The starting design was a nanobody set against an EF-hand domain-containing protein from Dinophyceae, with all three CDR loops and a little framework touching the target. Structures and outcomes here are computational predictions, with no experimental measurements behind them.

Target sequence: MGAKHGKPADAKKMLAAIDMDSPDKADKKCDEMFAKFDKDKSGKLTGAEFDALLKEVVGYAKAEFATKFPEGSPYGDDMLNEWVKAWLDPDGNGCDKEEMKTGIKFIVNYND

Starting nanobody: EVQLVESGGGLVQAGGSLRLSCVASGIPIGRLPLAWYRQPPGNERDWVATIVGGLISYADSVKGRFTVSRDNAKNTLYLQMNSLEPEDTATYYCWDFMFQIWGQGTLVTVSS

Backbone model:
């Protein structure tokens, strides 16, 4: 376990794979995901609704890893799932739409 | 932007305990995939432990003696080190996989 397999995939490259690599794209994709899963329109996904969102985002990330790392991902499925989960719900209180948008835009605008 | 600052290092006798801190700024620490590394004098950096969301992994050499925890309210990652041995002498670093940010390090010296 460690960095012996080279650097982890750039977070910006992962966002590009799921069509979130600009502020406008991130806003649009977040709105679409919440329209799909946020049945009570609270702007926050918890429980089963959050699990559904998480599964979809992890699915996109896995597809990107398969494309970008043909020799195998430096992360196992459990690590990837926990990474996406931590990003979407850092405090364990559910995924808030506005916080998700802010977090993704932070990555999009981050200077390497 | 994103910064990590370690503290809590010092001189401790073999068999003793020490708790290191890594304070994140610029982003909620719960979003970050983090690791502890250590660099013994004159050697390469060695992986110690990783925390991503709720998933924690340890190097065999520290398993059972070291414990990682996170306090989101203080934006701080901890490394509790027990049953310290002279071989644990190193500069300890926290590292962020996502933005590839290292802290400045904190020196731990374990005397026999």

Numbering runs sequentially along each chain rather than by an antibody scheme. In CDR1, the binder's Ile27, Arg31 and Pro33 lay against a patch including the target's Trp83, Trp87 and Phe106. In CDR2, Val52 and Leu55 met the helix carrying target Met79 and Glu82, while CDR3 reached target Trp83, Tyr110 and the N-terminal segment. Below, edited positions belong to the binder and their contact partners to the target. Each mutant was compared with the parent sequence, the best design up to that point.

With I27H and G53A in place, predicted binding fell sharply. Ile27 had rested on target Trp87 and Phe106, while Gly53 only grazed Glu82 and Ala86. The mutant could not be placed reliably, so its contacts offered no explanation.

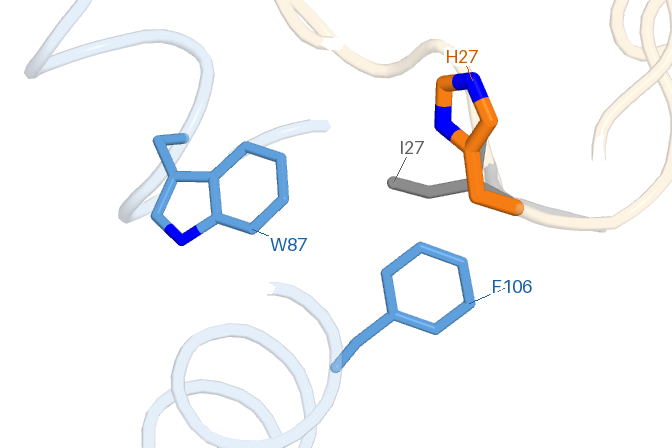
I27H on the parent's pose near target Trp87 and Phe106, with the old side chain gray, the new one orange and target residues blue. These views use one predicted model apiece and draw its polar contacts as dashes; a bond that most other predictions lack is treated as absent in the text.

The outcome of G53E and W95N was a large predicted loss of binding. Trp95 had touched target Ala3, and again no trustworthy pose emerged. Glutamate near the acidic Glu82 might be repelled, but this was conjecture.

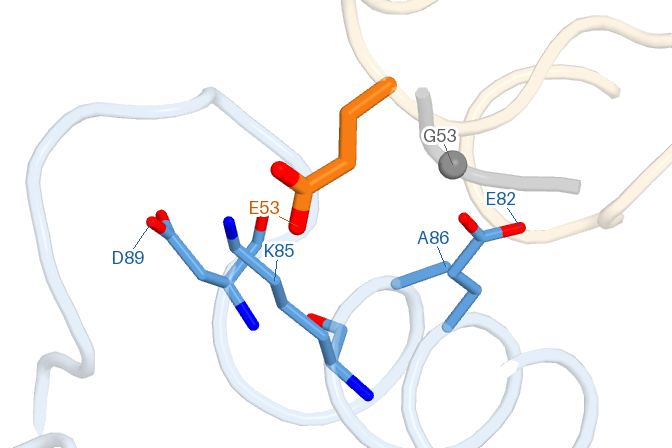
G53E near target Glu82, Lys85, Ala86 and Asp89.

When we introduced P33A, we saw tighter predicted binding. Alanine kept proline's contact with target Trp83, but the binder shifted: its Val2 and Arg31 gained backbone hydrogen bonds to Tyr110 and Trp83, and its Trp47 left Met1. Removing the rigid ring probably let CDR1 settle differently. This mutant became the parent sequence.

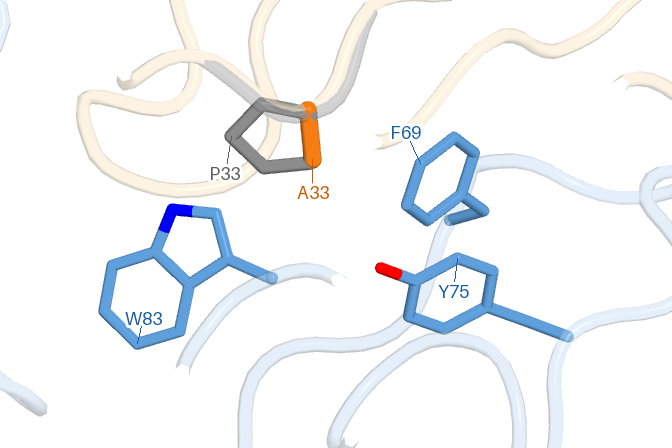
P33A beside target Phe69, Tyr75 and Trp83.

Provided L55R and M98F were present, the binder's modelled hold loosened. Arg55 formed salt bridges with target Asp78 and Glu82 but gave up leucine's packing on Met79. Phe98 gained neighbours, including Phe65, while losing Trp87. The new charge pairs apparently did not repay what was lost.

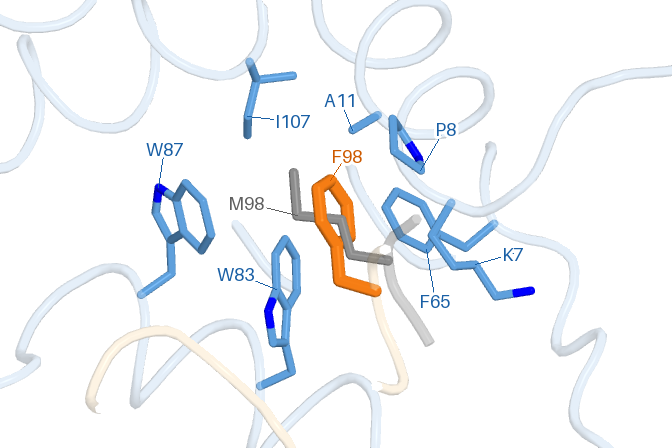
M98F among target Pro8, Phe65, Trp83, Trp87 and Ile107.

With G53K and S57M in place, computed binding fell. Both positions had been marginal contacts. Lys53 now lay on target Lys85 and Ala86 and hydrogen-bonded to the Asp89 backbone, and Met57 met Pro74. However, binder Arg31 traded its bond to Trp83 for one to Trp87, and neighbouring lysines may have repelled each other.

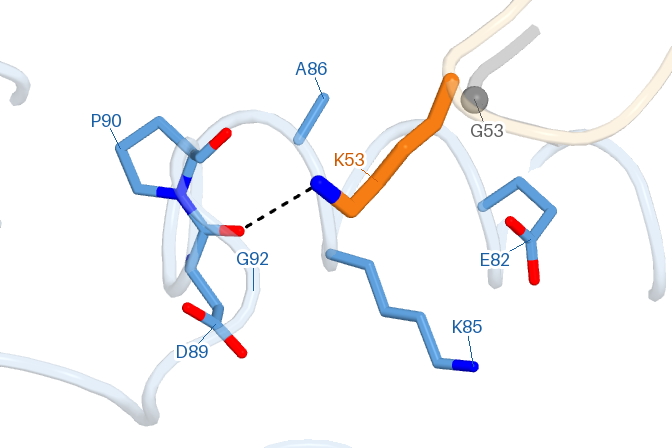
G53K near target Lys85, Ala86 and Asp89.

The outcome of A33V alone was a large loss of predicted binding. Valine still touched target Trp83, so the contacts explained little. Since alanine also outperformed proline, this site probably has room for only a small side chain.

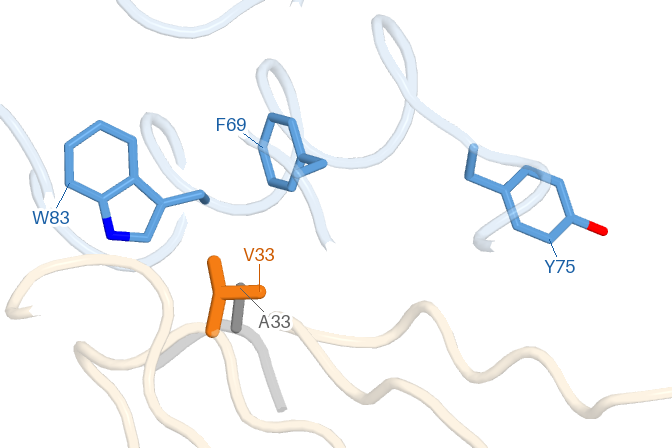
A33V beside target Phe69, Tyr75 and Trp83.

Introducing G30T and F99I gave looser modelled binding. Thr30 made only glancing contact, as glycine had. Ile99 kept the backbone hydrogen bond to target Lys7 and the packing on Pro8 and Tyr110. A flat ring may suit those neighbours better than a branched chain, though the edits were not separated.

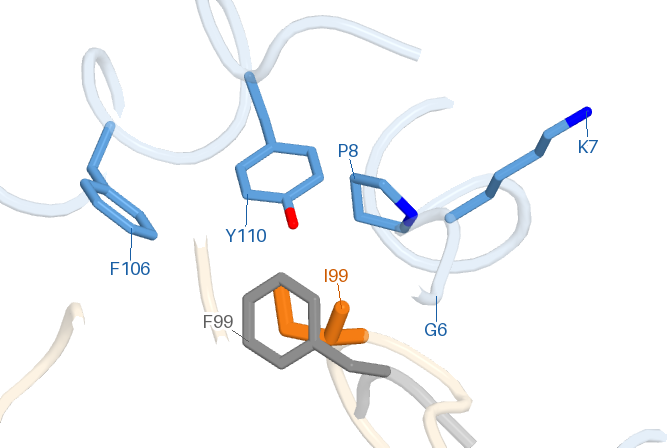
F99I among target Gly6, Lys7, Pro8 and Tyr110.

Once V52I was present, the predicted hold loosened. Isoleucine retained target Met79, Glu82 and Trp83 and added Phe69, but binder Thr50 lost Met79. The extra carbon may have crowded a site that valine already filled.

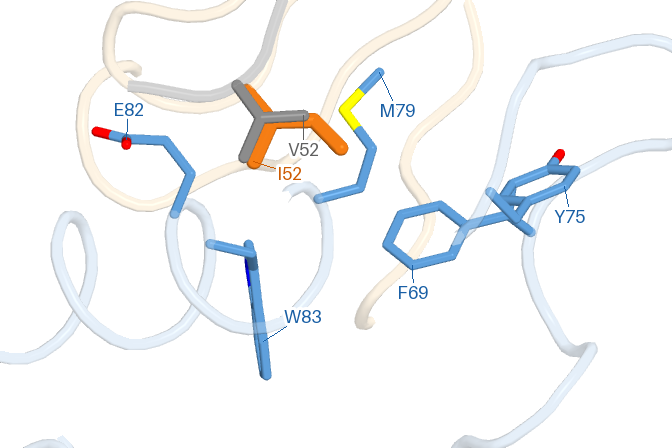
V52I among target Phe69, Met79, Glu82 and Trp83.

With G54N and I101T in place, predicted binding fell. Asn54 bonded through its backbone to target Glu82, which glycine had only brushed. Thr101 lost isoleucine's light touch on Lys4, His5 and Gly6, and the pose shifted, taking binder Phe97 off Trp83. Losing that aromatic contact may have outweighed the new bond.

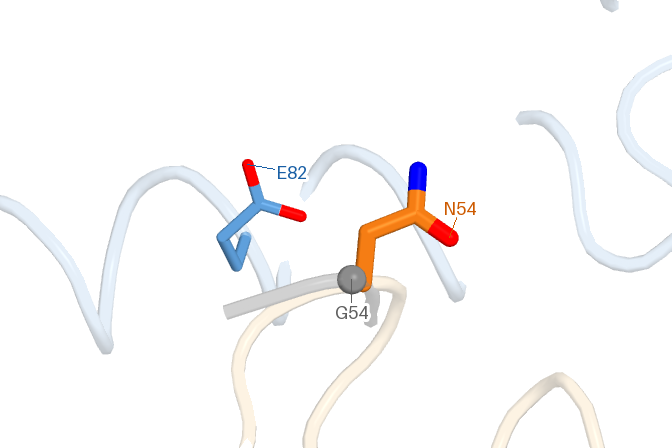
G54N beside target Glu82.

The outcome of A33V with F97S was a large computed loss of binding. Phe97 had sat in a hydrophobic cluster including target Phe65, Phe69, Leu80 and Trp83. In the shifted pose, serine left that cluster and Val33 scarcely reached Trp83. Because A33V had been very costly alone, serine's share remained unclear.

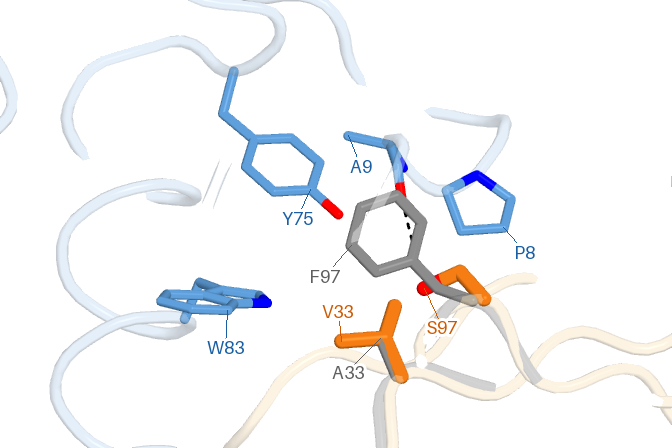
F97S and A33V with target Pro8, Ala9, Tyr75 and Trp83.

When we introduced S57K and I101L, predicted binding tightened. Where serine had hardly reached the target, Lys57 formed a salt bridge with Asp78. Leu101 turned a light touch on Lys4, His5 and Gly6 into real packing. Either charge pairing or better fit could have helped, and both edits entered the parent sequence.

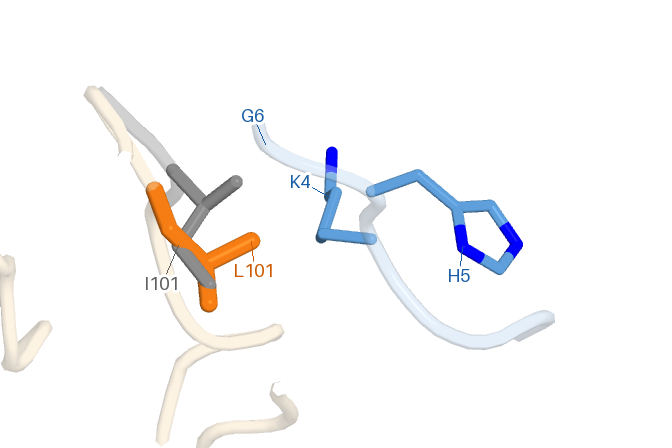
I101L against target Lys4, His5 and Gly6.

Provided F99V and L101F were present, the modelled hold loosened greatly. Phe101 kept leucine's partners, but Val99 retained only target Pro8, losing Gly6, Tyr110 and the backbone bond with Lys7. Valine was probably too short to link the N-terminal segment with Tyr110.

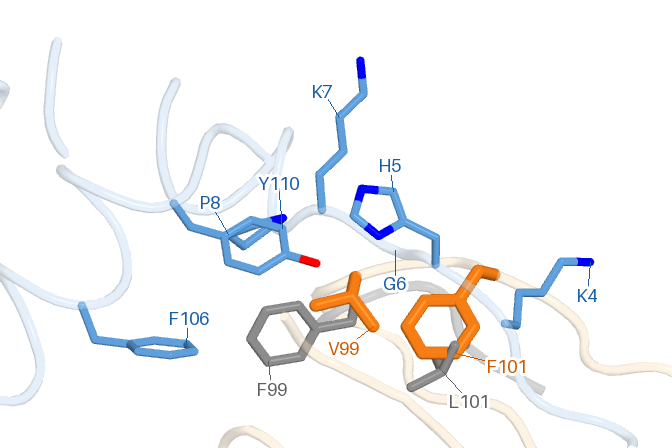
F99V and L101F near target Lys4 to Pro8 and Tyr110.

With I27R and F97Y in place, predicted binding fell steeply. Arg27 kept target Phe106 but lost Trp87. Tyr97 left the cluster around Phe65, Phe69 and Trp83 for Ser73, perhaps because its hydroxyl could not be accommodated among those rings.

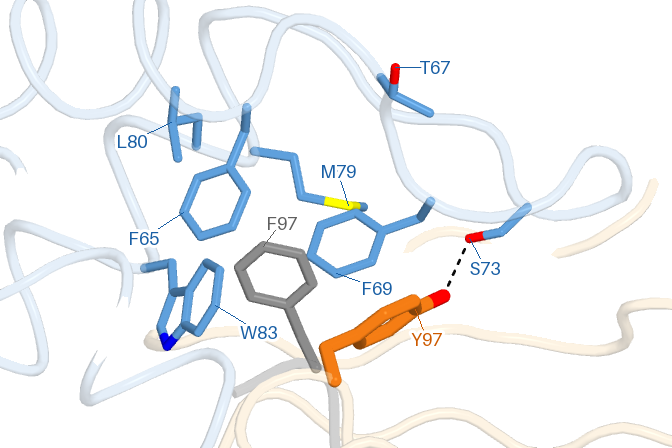
F97Y near target Phe65, Phe69, Ser73 and Trp83.

The outcome of L55Y and W95V was no real change in predicted binding. Tyr55 kept leucine's partners and added packing and a hydrogen bond at target Tyr75, whereas Val95 lost tryptophan's contacts with Phe69 and Pro70. The pose shifted, and gains may have cancelled losses. The parent sequence stayed.

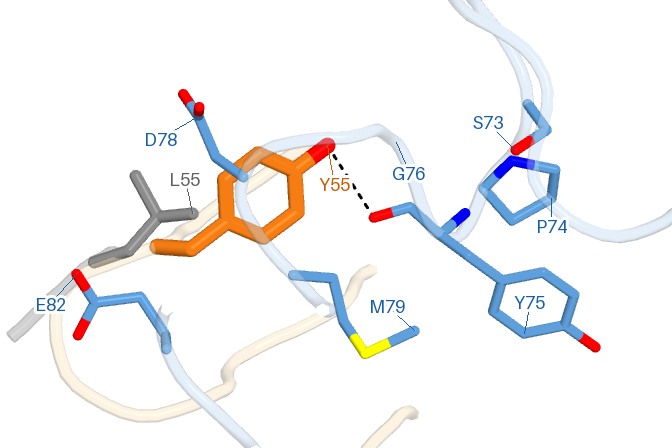
L55Y near target Tyr75, Asp78, Met79 and Glu82.

When we introduced G30A and F97N, we saw tighter computed binding. Ala30 reached target Pro90, where glycine had merely grazed Ala86. Asn97 gave up the aromatic cluster, instead hydrogen-bonding to the Lys68 backbone and resting on Tyr75, which binder Ala33 and Ala35 also engaged. The smaller residue may have let Tyr75 nestle against the nanobody, though neither edit was tested alone. Both joined the parent sequence.

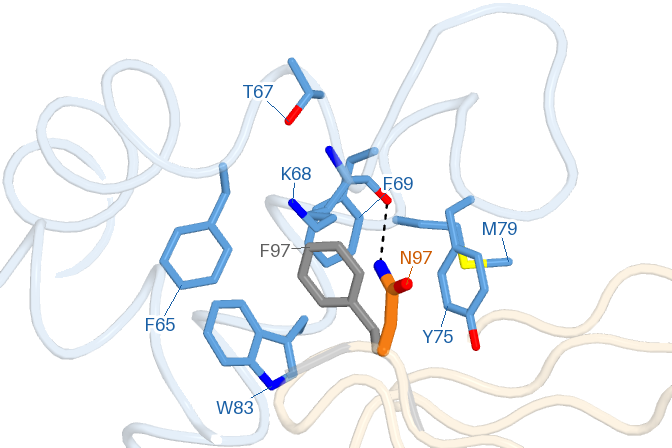
F97N near target Lys68, Phe69, Tyr75 and Trp83.

Once A30N and L32Y were present, the predicted hold loosened. Asn30 added a hydrogen bond to the target's Pro90 backbone, and Tyr32 lay on Trp87 where leucine had only brushed Trp83. But the pose moved, costing binder Ala33 and Ala35 their contacts with Tyr75, and binder Arg31 its bond to Glu99. The added bulk probably disturbed the loop's seating.

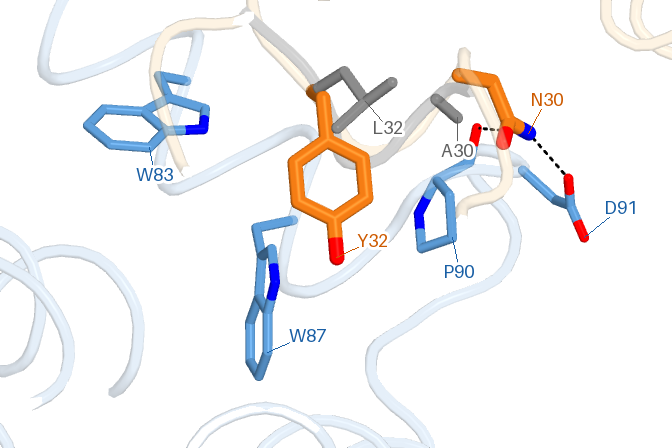
A30N and L32Y near target Trp83, Trp87 and Pro90.

With R31Q and L55P in place, modelled binding fell sharply. Gln31 still lay on target Trp87 and Pro90 but lacked arginine's side-chain bonds to the Trp87 and Glu99 backbones. Pro55 lost Asp78, and binder Gly54 lost its bond to Glu82, suggesting that proline distorted CDR2.

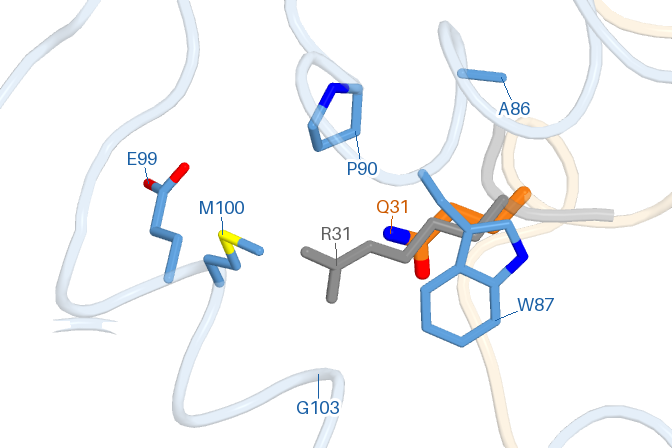
R31Q near target Trp87, Pro90 and Glu99.

The outcome of N97Q and F99H was a large predicted loss of binding. Gln97 preserved asparagine's contacts with target Lys68 and Tyr75. His99, smaller and more polar than phenylalanine, let go of Gly6, Lys7 and Pro8 and hardly met Tyr110, making it the likelier cause.

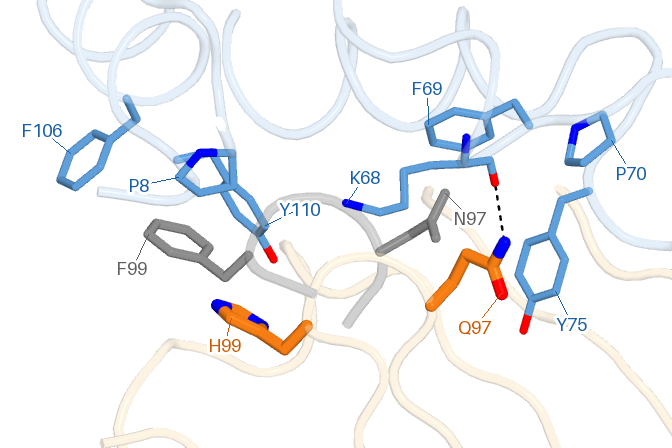
F99H and N97Q near target Pro8, Lys68, Tyr75 and Tyr110.

Introducing R31H and L55V gave looser predicted binding. His31 bonded to the target's Ala86 backbone but, like glutamine, did not reach Glu99. Val55 lost Asp78, and binder Ala30 came off Pro90. Both replacements were probably too short to do their predecessors' work.

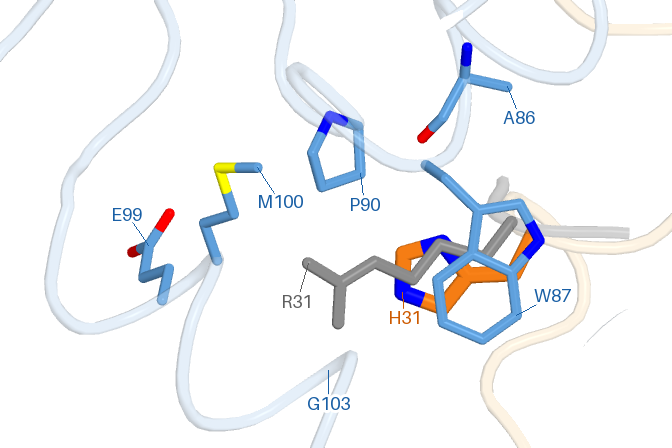
R31H near target Ala86, Trp87, Pro90 and Glu99.

The best design overall carried G30A, P33A, S57K, F97N and I101L. It was predicted to bind far better than the start, with a confidently modelled interface.

Best design: EVQLVESGGGLVQAGGSLRLSCVASGIPIARLALAWYRQPPGNERDWVATIVGGLIKYADSVKGRFTVSRDNAKNTLYLQMNSLEPEDTATYYCWDNMFQLWGQGTLVTVSS

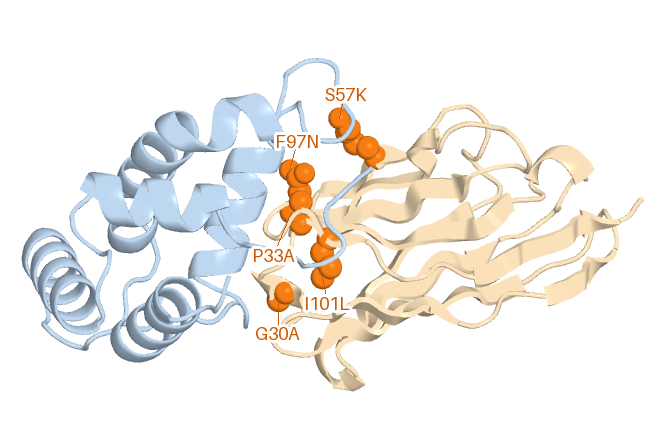
The whole final complex, with the target pale blue, the binder pale orange and side chains that differ from the start as orange spheres.

The predictions favor a binder that fits closely around the target's Tyr75, Met79, Trp83 and Trp87. The clearest evidence, from single edits, supports small alanine at binder position 33 and valine rather than isoleucine at 52. Paired edits suggest a long hydrogen-bond donor, arginine, at 31 to reach the target's Glu99 backbone, and phenylalanine at 99 to span Lys7, Pro8 and Tyr110. They also point to alanine at 30, asparagine at 97 beside Lys68 and Tyr75, leucine at 101 against the N-terminal segment, and lysine at 57 facing the acidic loop, where it finally paired with Asp77. Leucine, or possibly tyrosine, suited position 55 over Asp78, Met79 and Glu82.

The models argue against added bulk at 33 or 52, shorter side chains at 31, 55 or 99 and, more tentatively, replacing Ile27 or Gly53. New salt bridges and hydrogen bonds often accompanied weaker predicted binding when existing contacts were lost, so the predictions favor additions that preserve the surrounding fit.